# Single-residue variants of an antibody Fv against a phage tail assembly chaperone

The target was the phage tail assembly chaperone protein (E, or 41 or 14) from Rhodobacterales.

Target sequence: MAHTETYTLEYPFTHKGEEVTELTIRRPKMRDLKKFEAIKDKMKKSFTMLSDLAEIGPDTVEELDPVDFNAASVMIAGFLGVSEEEIQKISGQFPSS

Starting Fv, numbered sequentially along its heavy (H:) and light (L:) chains: VH: QVQLVQSGAEVKKPGSSVKVSCKASGGTLIDVEISWVRQAPGQGLEYLGWIGLFNGMTKYNEKFKGRVTITADKSTSTAYMELSSLRSEDTAVYYCARIDYSNGKLVPFKYWGQGTMVTVSS VL: DVVMTQSPLSLPVTLGQPASISCRSSQSLLYSNGVNYLYWFQQRPGQSPRRLIYKASNLASGVPDRFSGSGSGTDFTLKISRVEAEDVGVYYCMQALQFPYTFGQGTKLEIK

Co-folded model of the target and the binder:
């Protein structure tokens, strides 16, 4: 309850008969961070982090507009309490294109 | 106050490449989304693509497939748009525009760069 | 791509008089959430575009209330209740429902 924040989707959608209009994102626990660190594929890590912390299925994450996926990822980084430089270390470097 | 400052005007030959920069002043680009839009002289606006600066996701207008690359340098809070295989019809003013994140939602296209004139001539 | 068509392309107006600009899309911009993903921008001579209206009818911060937007689906209108000298420029509609986002051709507003 006290450790969640809400992100309002720019592009809401319906998935499996349910309307998704917002994401309620919880703060990570140490078990979450341990799990995420073990994931090597950067895209799979990002999907898993959002699926776990928003408590929605991976198939629901796949239906997000990319702009909403990016915005939610920024909110998750804020929960980690890291600087922009530290975010870069955690996320790794992004490849060109 | 966020300001987007773009690199200076460029004159290029056909077949070469240009790389235009867009830097946040009074803020950072690292945790926002940046769009690129161009305007040929006396013409309307045309959308090129965007980059999500946190995770590096990009999306390009298929019209420019293979010629446009949008990137970012997190250490300098700067986004880049590179256009290759330049043609005379690529002569345009190139703008960056910010999709901001505020109060749990997106605020698209609030901040624009001053524009960068790119002239392609032989 | 969604085609955006503006009318008129040139709009001479007497100071203090109203102005109206039409924008039509080749596909509905009304999304399942009841929102129309239609923006209006102003580009004054020699300047970058400026956001006037977002999501068809919402006035952007710092924009005078003489500007208003209306419409839904495929037909949209930008209105200026009383044109002032500072309103000279080109006005663009843009759809942001289907990528790539696309602009109308622009409407050049002039004081006659």
């Amino acid at each position: 309850m006290a450790h969640t924040e809400t992100y309002t989707l720019e592009y809401p959608f319906t998935h499996k008969g349910e309307e998704v209009t917002e994401l309620t994102i919880r703060r990570p626990k140490m078990r979450d961070l341990k799990k995420f660190e073990a994931i090597k594929d950067k895209m799979k890590k990002s999907f898993t982090m959002l699926s776990d912390l928003a408590e929605i299925g991976p198939d629901t994450v796949e239906e997000l507009d990319p702009v909403d996926f990016n915005a939610a990822s920024v909110m998750i980084a804020g929960f980690l309490g890291v600087s922009e430089e530290e975010i870069q270390k955690i996320s790794g470097q992004f490849p060109s294109s | 106050q966020v300001q987007l400052v773009q690199s200076g005007a460029e004159v290029k030959k056909p077949g070469s490449s240009v790389k235009v920069s867009c830097k946040a002043s009074g803020g950072t680009l690292i945790d926002v989304e940046i769009s690129w839009v161009r305007q040929a002289p006396g013409q309307g606006l045309e959308y090129l693509g965007w980059i999500g600066l946190f995770n590096g996701m990009t999306k390009y207008n298929e019209k420019f497939k293979g010629r446009v690359t949008i990137t970012a340098d997190k250490s300098t809070s700067t986004a880049y748009m590179e256009l290759s295989s330049l043609r005379s019809e690529d002569t345009a003013v190139y703008y960056c525009a910010r999709i901001d994140y505020s109060n749990g939602k997106l605020v698209p296209f609030k901040y624009w760069g001053q524009g960068t004139m790119v002239t392609v001539s032989s | 791509d969604v085609v955006m068509t503006q009318s008129p392309l040139s709009l001479p107006v007497t100071l203090g008089q109203p102005a109206s600009i039409s924008c039509r899309s080749s596909q509905s911009l009304l999304y399942s959430n009841g929102v129309n993903y239609l923006y209006w921008f102003q580009q004054r001579p020699g300047q970058s575009p400026r956001r006037l209206i977002y999501k068809a009818s919402n006035l952007a911060s710092g924009v005078p209330d003489r500007f208003s937007g209306s419409g839904s689906g495929t037909d949209f209108t930008l209105k200026i209740s009383r044109v002032e000298a500072e309103d000279v420029g080109v006005y663009y509609c843009m759809q942001a429902l289907q990528f790539p986002y696309t602009f109308g051709q622009g409407t050049k507003l002039e004081i006659k």

All structures and binding outcomes described here were computed rather than measured.

## 1. L:Y37L

L:Tyr37, in CDR-L1, lay against Glu10 and Tyr11 in a loop of the target and hydrogen-bonded to the Glu10 backbone. The L:Y37L variant showed reduced predicted binding relative to the starting Fv, which remained the working design, the best sequence so far.

The variant could not be placed reliably on the target. Leucine has neither a hydroxyl nor an aromatic ring, so it presumably gave up the hydrogen bond and some packing.

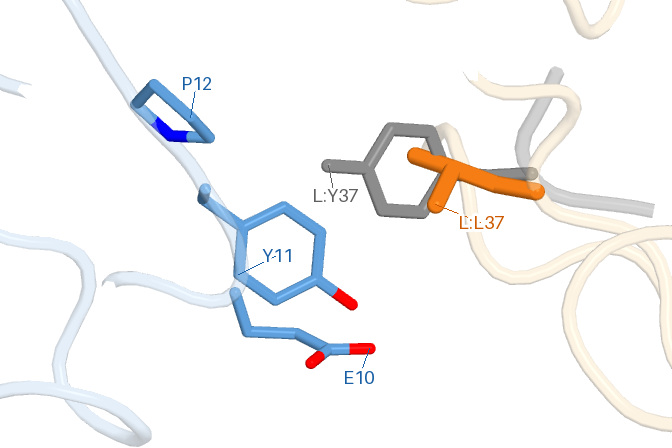
The L:Y37L swap, with the old side chain in gray, the new one in orange, and target Glu10, Tyr11 and Pro12 in blue. The close-ups each come from a single predicted structure, whose polar contacts are dashed; the text counts only contacts that most of the models share.

## 2. H:L106K

H:Leu106, in CDR-H3, touched both the target loop, at Glu10, and a target helix, at Val67 and Ala71. The computed effect of H:L106K on binding, judged against the working design, was a reduction, and the swap was dropped.

No dependable model of the complex emerged. Although lysine could in principle pair with target Glu10, its charge was probably ill suited to the nonpolar helix surface.

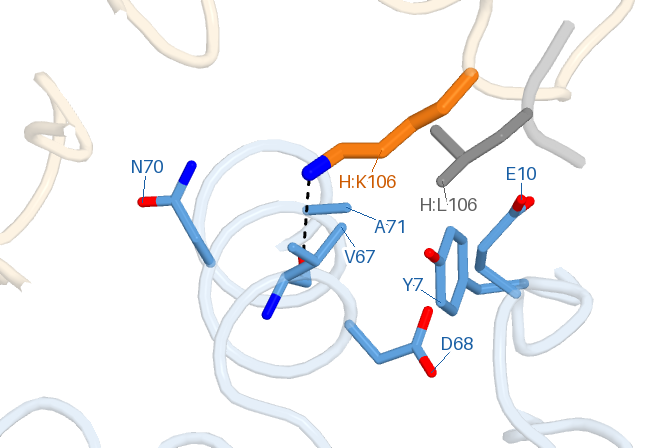
The H:L106K swap beside target Glu10, Val67, Asp68 and Ala71.

## 3. H:L106P

Proline replaced the same leucine between target Glu10, Val67 and Ala71. The H:L106P variant was expected to bind the target more weakly than the working design, so leucine stayed.

Its position on the target was uncertain. Proline is nonpolar, but it has a shorter reach and restricts the backbone, either of which could have spoiled the fit of CDR-H3.

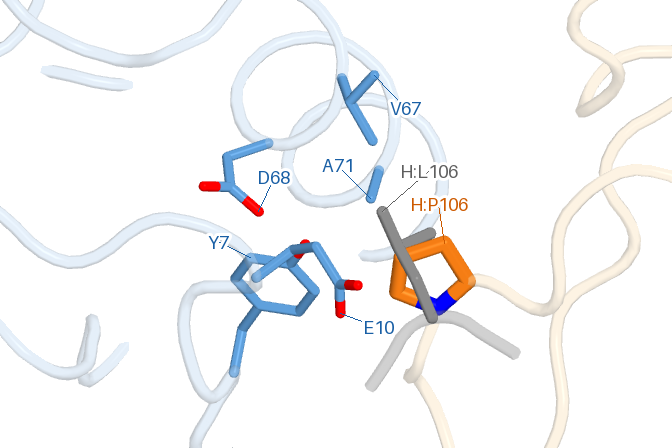
The H:L106P swap with target Tyr7, Glu10, Val67 and Ala71.

## 4. H:F54V

H:Phe54, in CDR-H2, rested on Ser73, Val74 and Ala77 of the target helix. The predicted binding outlook for H:F54V was positive, and this variant became the working design.

Valine kept the contacts with target Ser73 and Val74. The Fv also shifted, bringing H:Tyr101 of CDR-H3 against target Met75. A more compact nonpolar side chain may have let the heavy chain settle better along the helix.

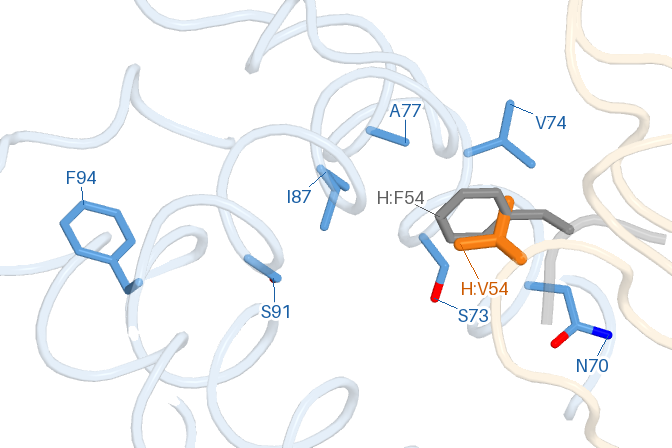
The H:F54V swap near target Ser73, Val74, Ala77 and Ile87.

## 5. L:N33F

L:Asn33, in CDR-L1, sat against target Pro12. By prediction, L:N33F left the Fv binding far less tightly than the working design, and it was not retained.

The modelling gave no trustworthy arrangement from which to read new contacts. Aromatic rings often stack well on proline, but phenylalanine may have been too bulky for this site.

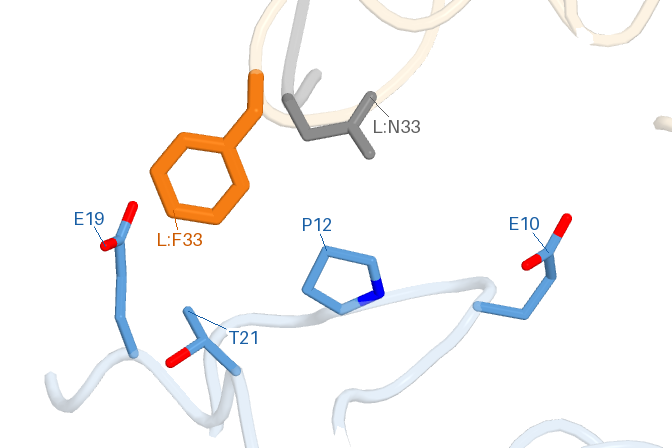
The L:N33F variant laid onto the working design's pose, with target Glu10, Pro12, Glu19 and Thr21.

## 6. H:L106H

In the working design, H:Leu106 now touched target Tyr7 as well as Glu10, Val67 and Ala71. The H:L106H variant showed reduced binding in the prediction and was set aside.

Its binding geometry was unresolved. A flat, polar imidazole was probably a poor substitute for a branched aliphatic side chain in this largely nonpolar site.

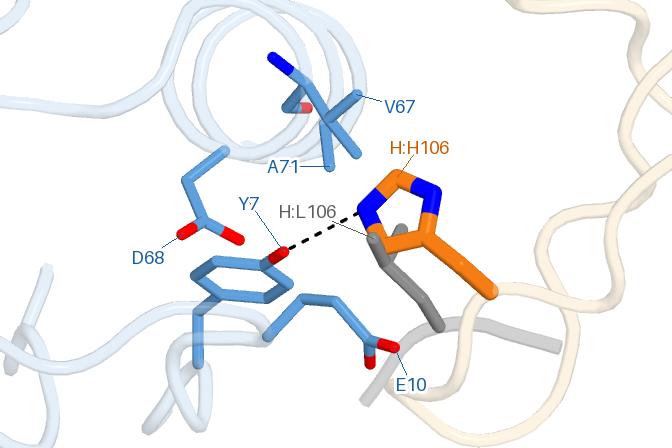
The H:L106H swap among target Tyr7, Glu10, Val67 and Ala71.

## 7. H:E33I

H:Glu33, in CDR-H1, contacted Val67 and Asn70 on the target helix and hydrogen-bonded to the latter. The modelled effect of H:E33I on binding was an improvement over the working design, and the swap was carried forward alongside H:F54V.

Isoleucine touched the same residues without the hydrogen bond. As the Fv repositioned, H:Trp50 gained contact with target Val67 and H:Ile99 lost it. Placing a hydrocarbon instead of a charge beside that valine apparently outweighed the lost bond.

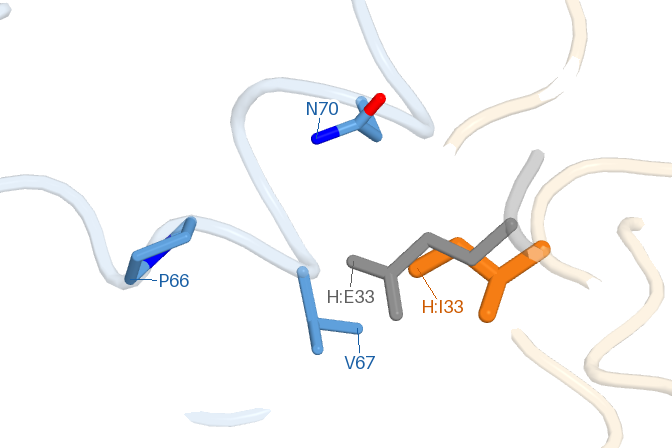
The H:E33I swap facing target Pro66, Val67 and Asn70.

## 8. H:G104D

H:Gly104, in CDR-H3, formed a backbone-to-backbone hydrogen bond with Thr8 in a target strand. Compared with the working design, the H:G104D variant was expected to bind much more weakly, and it was discarded.

The aspartate lay close to target Glu5, and the backbone bond was gone. The Fv moved, separating H:Tyr101 from target Met75 and H:Leu106 from target Tyr7. Repulsion between the carboxylates plausibly pushed CDR-H3 out of place.

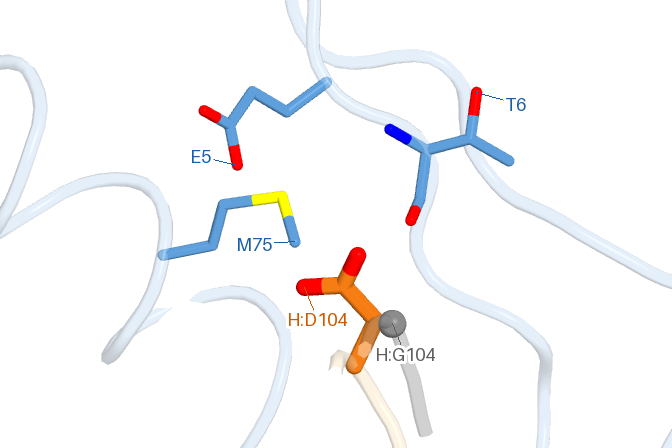
The H:G104D swap with target Glu5, Thr6 and Met75.

## 9. H:M57S

H:Met57, in CDR-H2, lay against the helical target residues Met43 and Phe69 in the working design. The computed binding outlook for H:M57S was negative, so methionine was kept.

Serine only grazed target Asn70, although H:Val54 picked up a contact with target Ala77. The short, polar side chain was probably unable to cover the hydrophobic patch that methionine had reached.

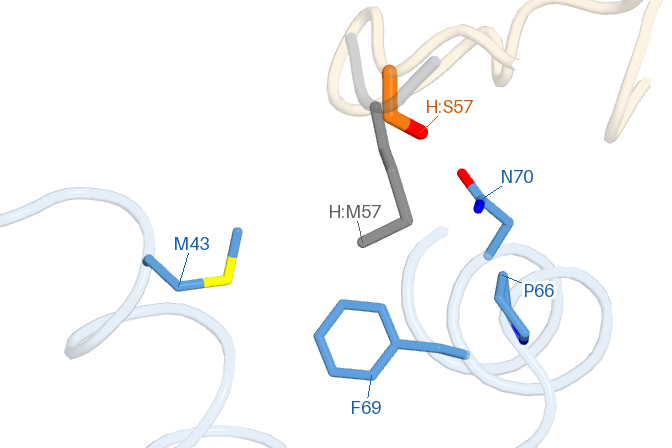
The H:M57S swap near target Met43, Pro66, Phe69 and Asn70.

## 10. L:Y37S

L:Tyr37 still lay along target Glu10 and Tyr11, hydrogen-bonded to the Glu10 backbone. L:Y37S was predicted to leave the Fv binding far less tightly, and the working design was unchanged.

No reliable placement was obtained. Serine retains a hydroxyl but holds it much closer to the main chain, so it likely supplied neither the hydrogen bond nor the packing of the ring.

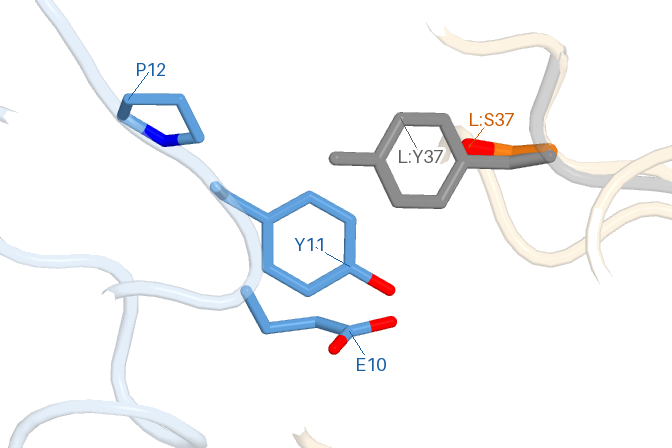
The L:Y37S variant superimposed on the working design's pose, with target Glu10, Tyr11 and Pro12.

## 11. H:L106T

Threonine replaced H:Leu106 in its site among target Tyr7, Glu10, Val67 and Ala71. The H:L106T variant showed reduced computed binding relative to the working design and was not adopted.

Threonine stayed against target Tyr7 and formed a hydrogen bond to Glu10, but no longer reached Val67 or Ala71. Together with the lysine, proline and histidine variants, this suggested that leucine's nonpolar reach to the helix mattered more than an added polar bond.

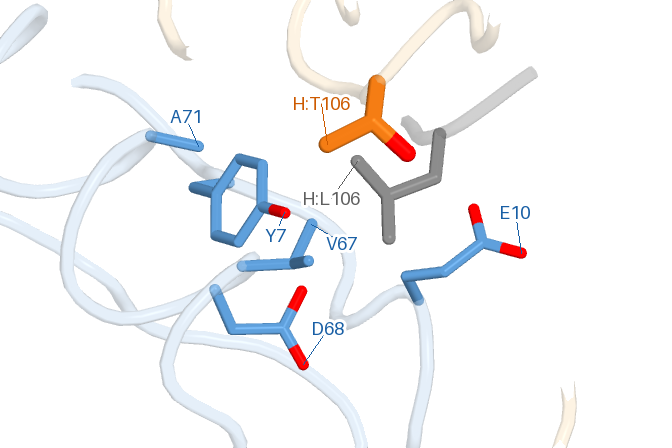
The H:L106T swap beside target Tyr7, Glu10, Val67 and Ala71.

## 12. H:D31V

H:Asp31, in CDR-H1, made only glancing contact with target Val74. The predicted effect of H:D31V on binding, judged against the working design, was an improvement, and the swap joined H:E33I/F54V.

Valine's contact with target Val74 was just as marginal, so the contacts did not explain the gain. Removing a negative charge from the rim of the interface with an acidic target was one possible contribution.

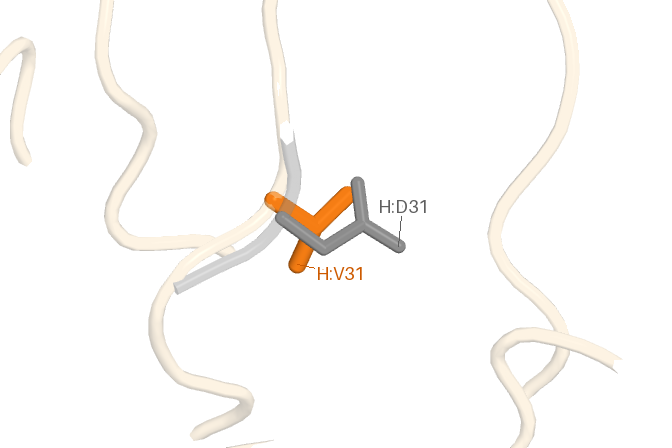
The H:D31V swap, with no target residue close enough to be drawn.

## 13. L:Y37N

Asparagine replaced L:Tyr37, the ring that met target Glu10 and Tyr11 and bonded to the Glu10 backbone. The L:Y37N variant was expected to bind more weakly than the working design, and tyrosine was retained.

Asparagine merely brushed target Tyr11 and made no hydrogen bond to the loop, while H:Leu106 lost contact with target Val67. As with leucine and serine, the likely shortfall was that it lacked tyrosine's combination of length, flat surface and polar tip.

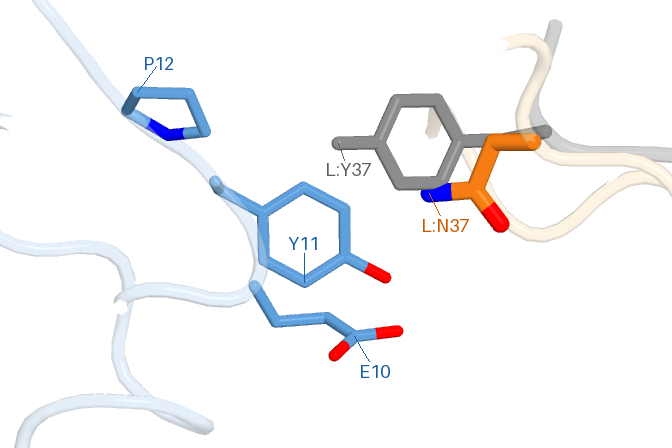
The L:Y37N swap next to target Glu10, Tyr11 and Pro12.

## 14. H:V54F

This swap restored the starting phenylalanine in place of H:Val54, which by now touched target Ser73, Val74 and Ala77. The modelled binding outlook for H:V54F was negative, and the working design kept valine.

The Fv shifted, and the ring lay on target Ile87 instead of those helix residues. This agreed with variant 4 and suggested that the smaller side chain still fitted the helix better after the CDR-H1 swaps.

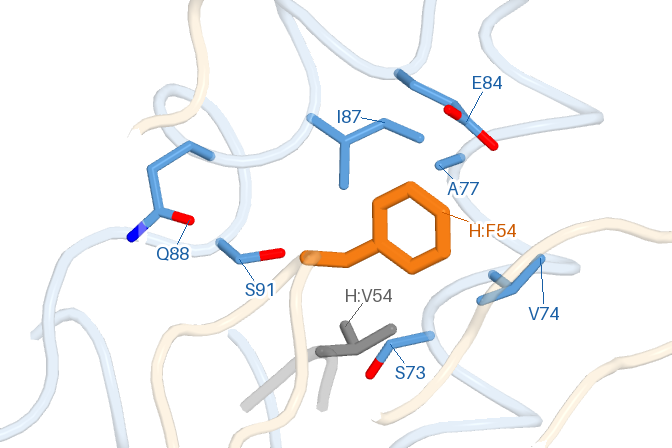
The H:V54F swap with target Ser73, Val74, Ala77 and Ile87.

## 15. H:G104H

Histidine replaced H:Gly104, whose backbone was hydrogen-bonded to that of target Thr8. In the prediction, H:G104H left the Fv binding about as tightly as before, and the working design kept glycine.

Histidine preserved the bond to target Thr8 and added another to the backbone of Thr6, without evident net benefit. The position thus seemed to have room for a side chain, which pointed to charge rather than size as the difficulty with aspartate.

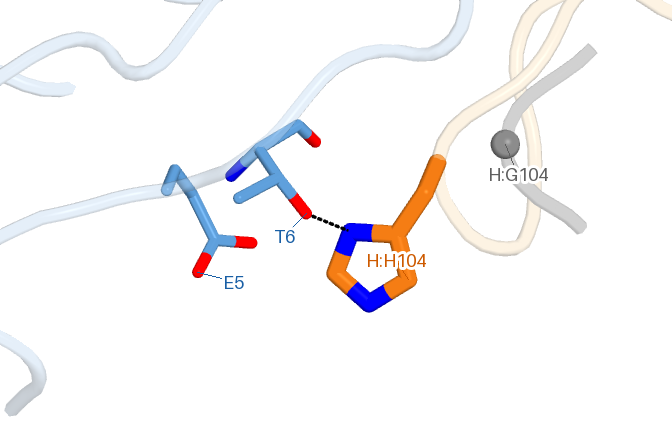
The H:G104H swap beside target Glu5 and Thr6.

## Final design and the target's preferences

The best design overall was variant 12, carrying H:D31V/E33I/F54V. Its predicted binding was far better than that of the starting Fv, and its interface was modelled with confidence.

Final sequence: VH: QVQLVQSGAEVKKPGSSVKVSCKASGGTLIVVIISWVRQAPGQGLEYLGWIGLVNGMTKYNEKFKGRVTITADKSTSTAYMELSSLRSEDTAVYYCARIDYSNGKLVPFKYWGQGTMVTVSS VL: DVVMTQSPLSLPVTLGQPASISCRSSQSLLYSNGVNYLYWFQQRPGQSPRRLIYKASNLASGVPDRFSGSGSGTDFTLKISRVEAEDVGVYYCMQALQFPYTFGQGTKLEIK

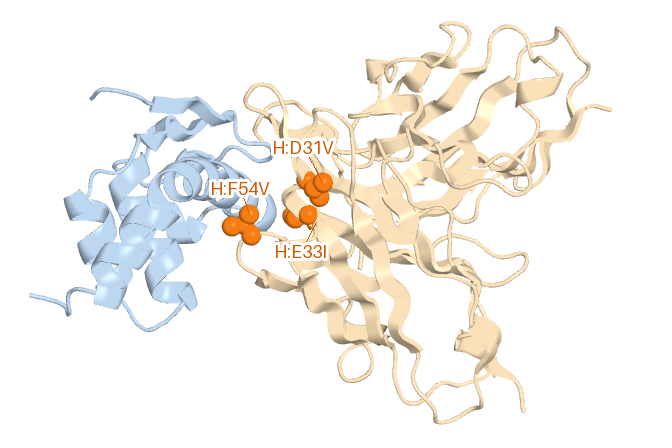
The final complex, with the target in pale blue, the Fv in pale orange and the side chains changed by H:D31V/E33I/F54V as orange spheres.

Along the target's helical surface, the predictions favored nonpolar side chains of suitable size: H:Ile33 at Val67, a compact H:Val54 at Ser73, Val74 and Ala77, and a long H:Met57 at Met43 and Phe69. H:Leu106, which linked the helix to target Tyr7 and Glu10, outranked every replacement tried. Valine was also preferred to H:Asp31 at the rim, for reasons that remained unclear.

Along the target's strand and loop, they favored hydrogen bonds to the backbone, made by the long aromatic L:Tyr37 at Glu10 and by the main chain of H:Gly104 at Thr8, where histidine was also tolerated. The small L:Asn33 was preferred beside target Pro12. Other modelled contacts were never varied, including H:Trp50 and H:Asn55 on the helix, H:Tyr101 on target Tyr7 and Met75, L:Tyr31 on the loop, and the salt bridge from L:Lys55 to target Glu10.

The predictions weighed most heavily against a negative charge near target Glu5, a bulky ring in place of L:Asn33, and serine in place of L:Tyr37. They also disfavored the other shorter replacements for that tyrosine, a large ring in place of H:Val54, and short or polar substitutes for H:Met57 and H:Leu106.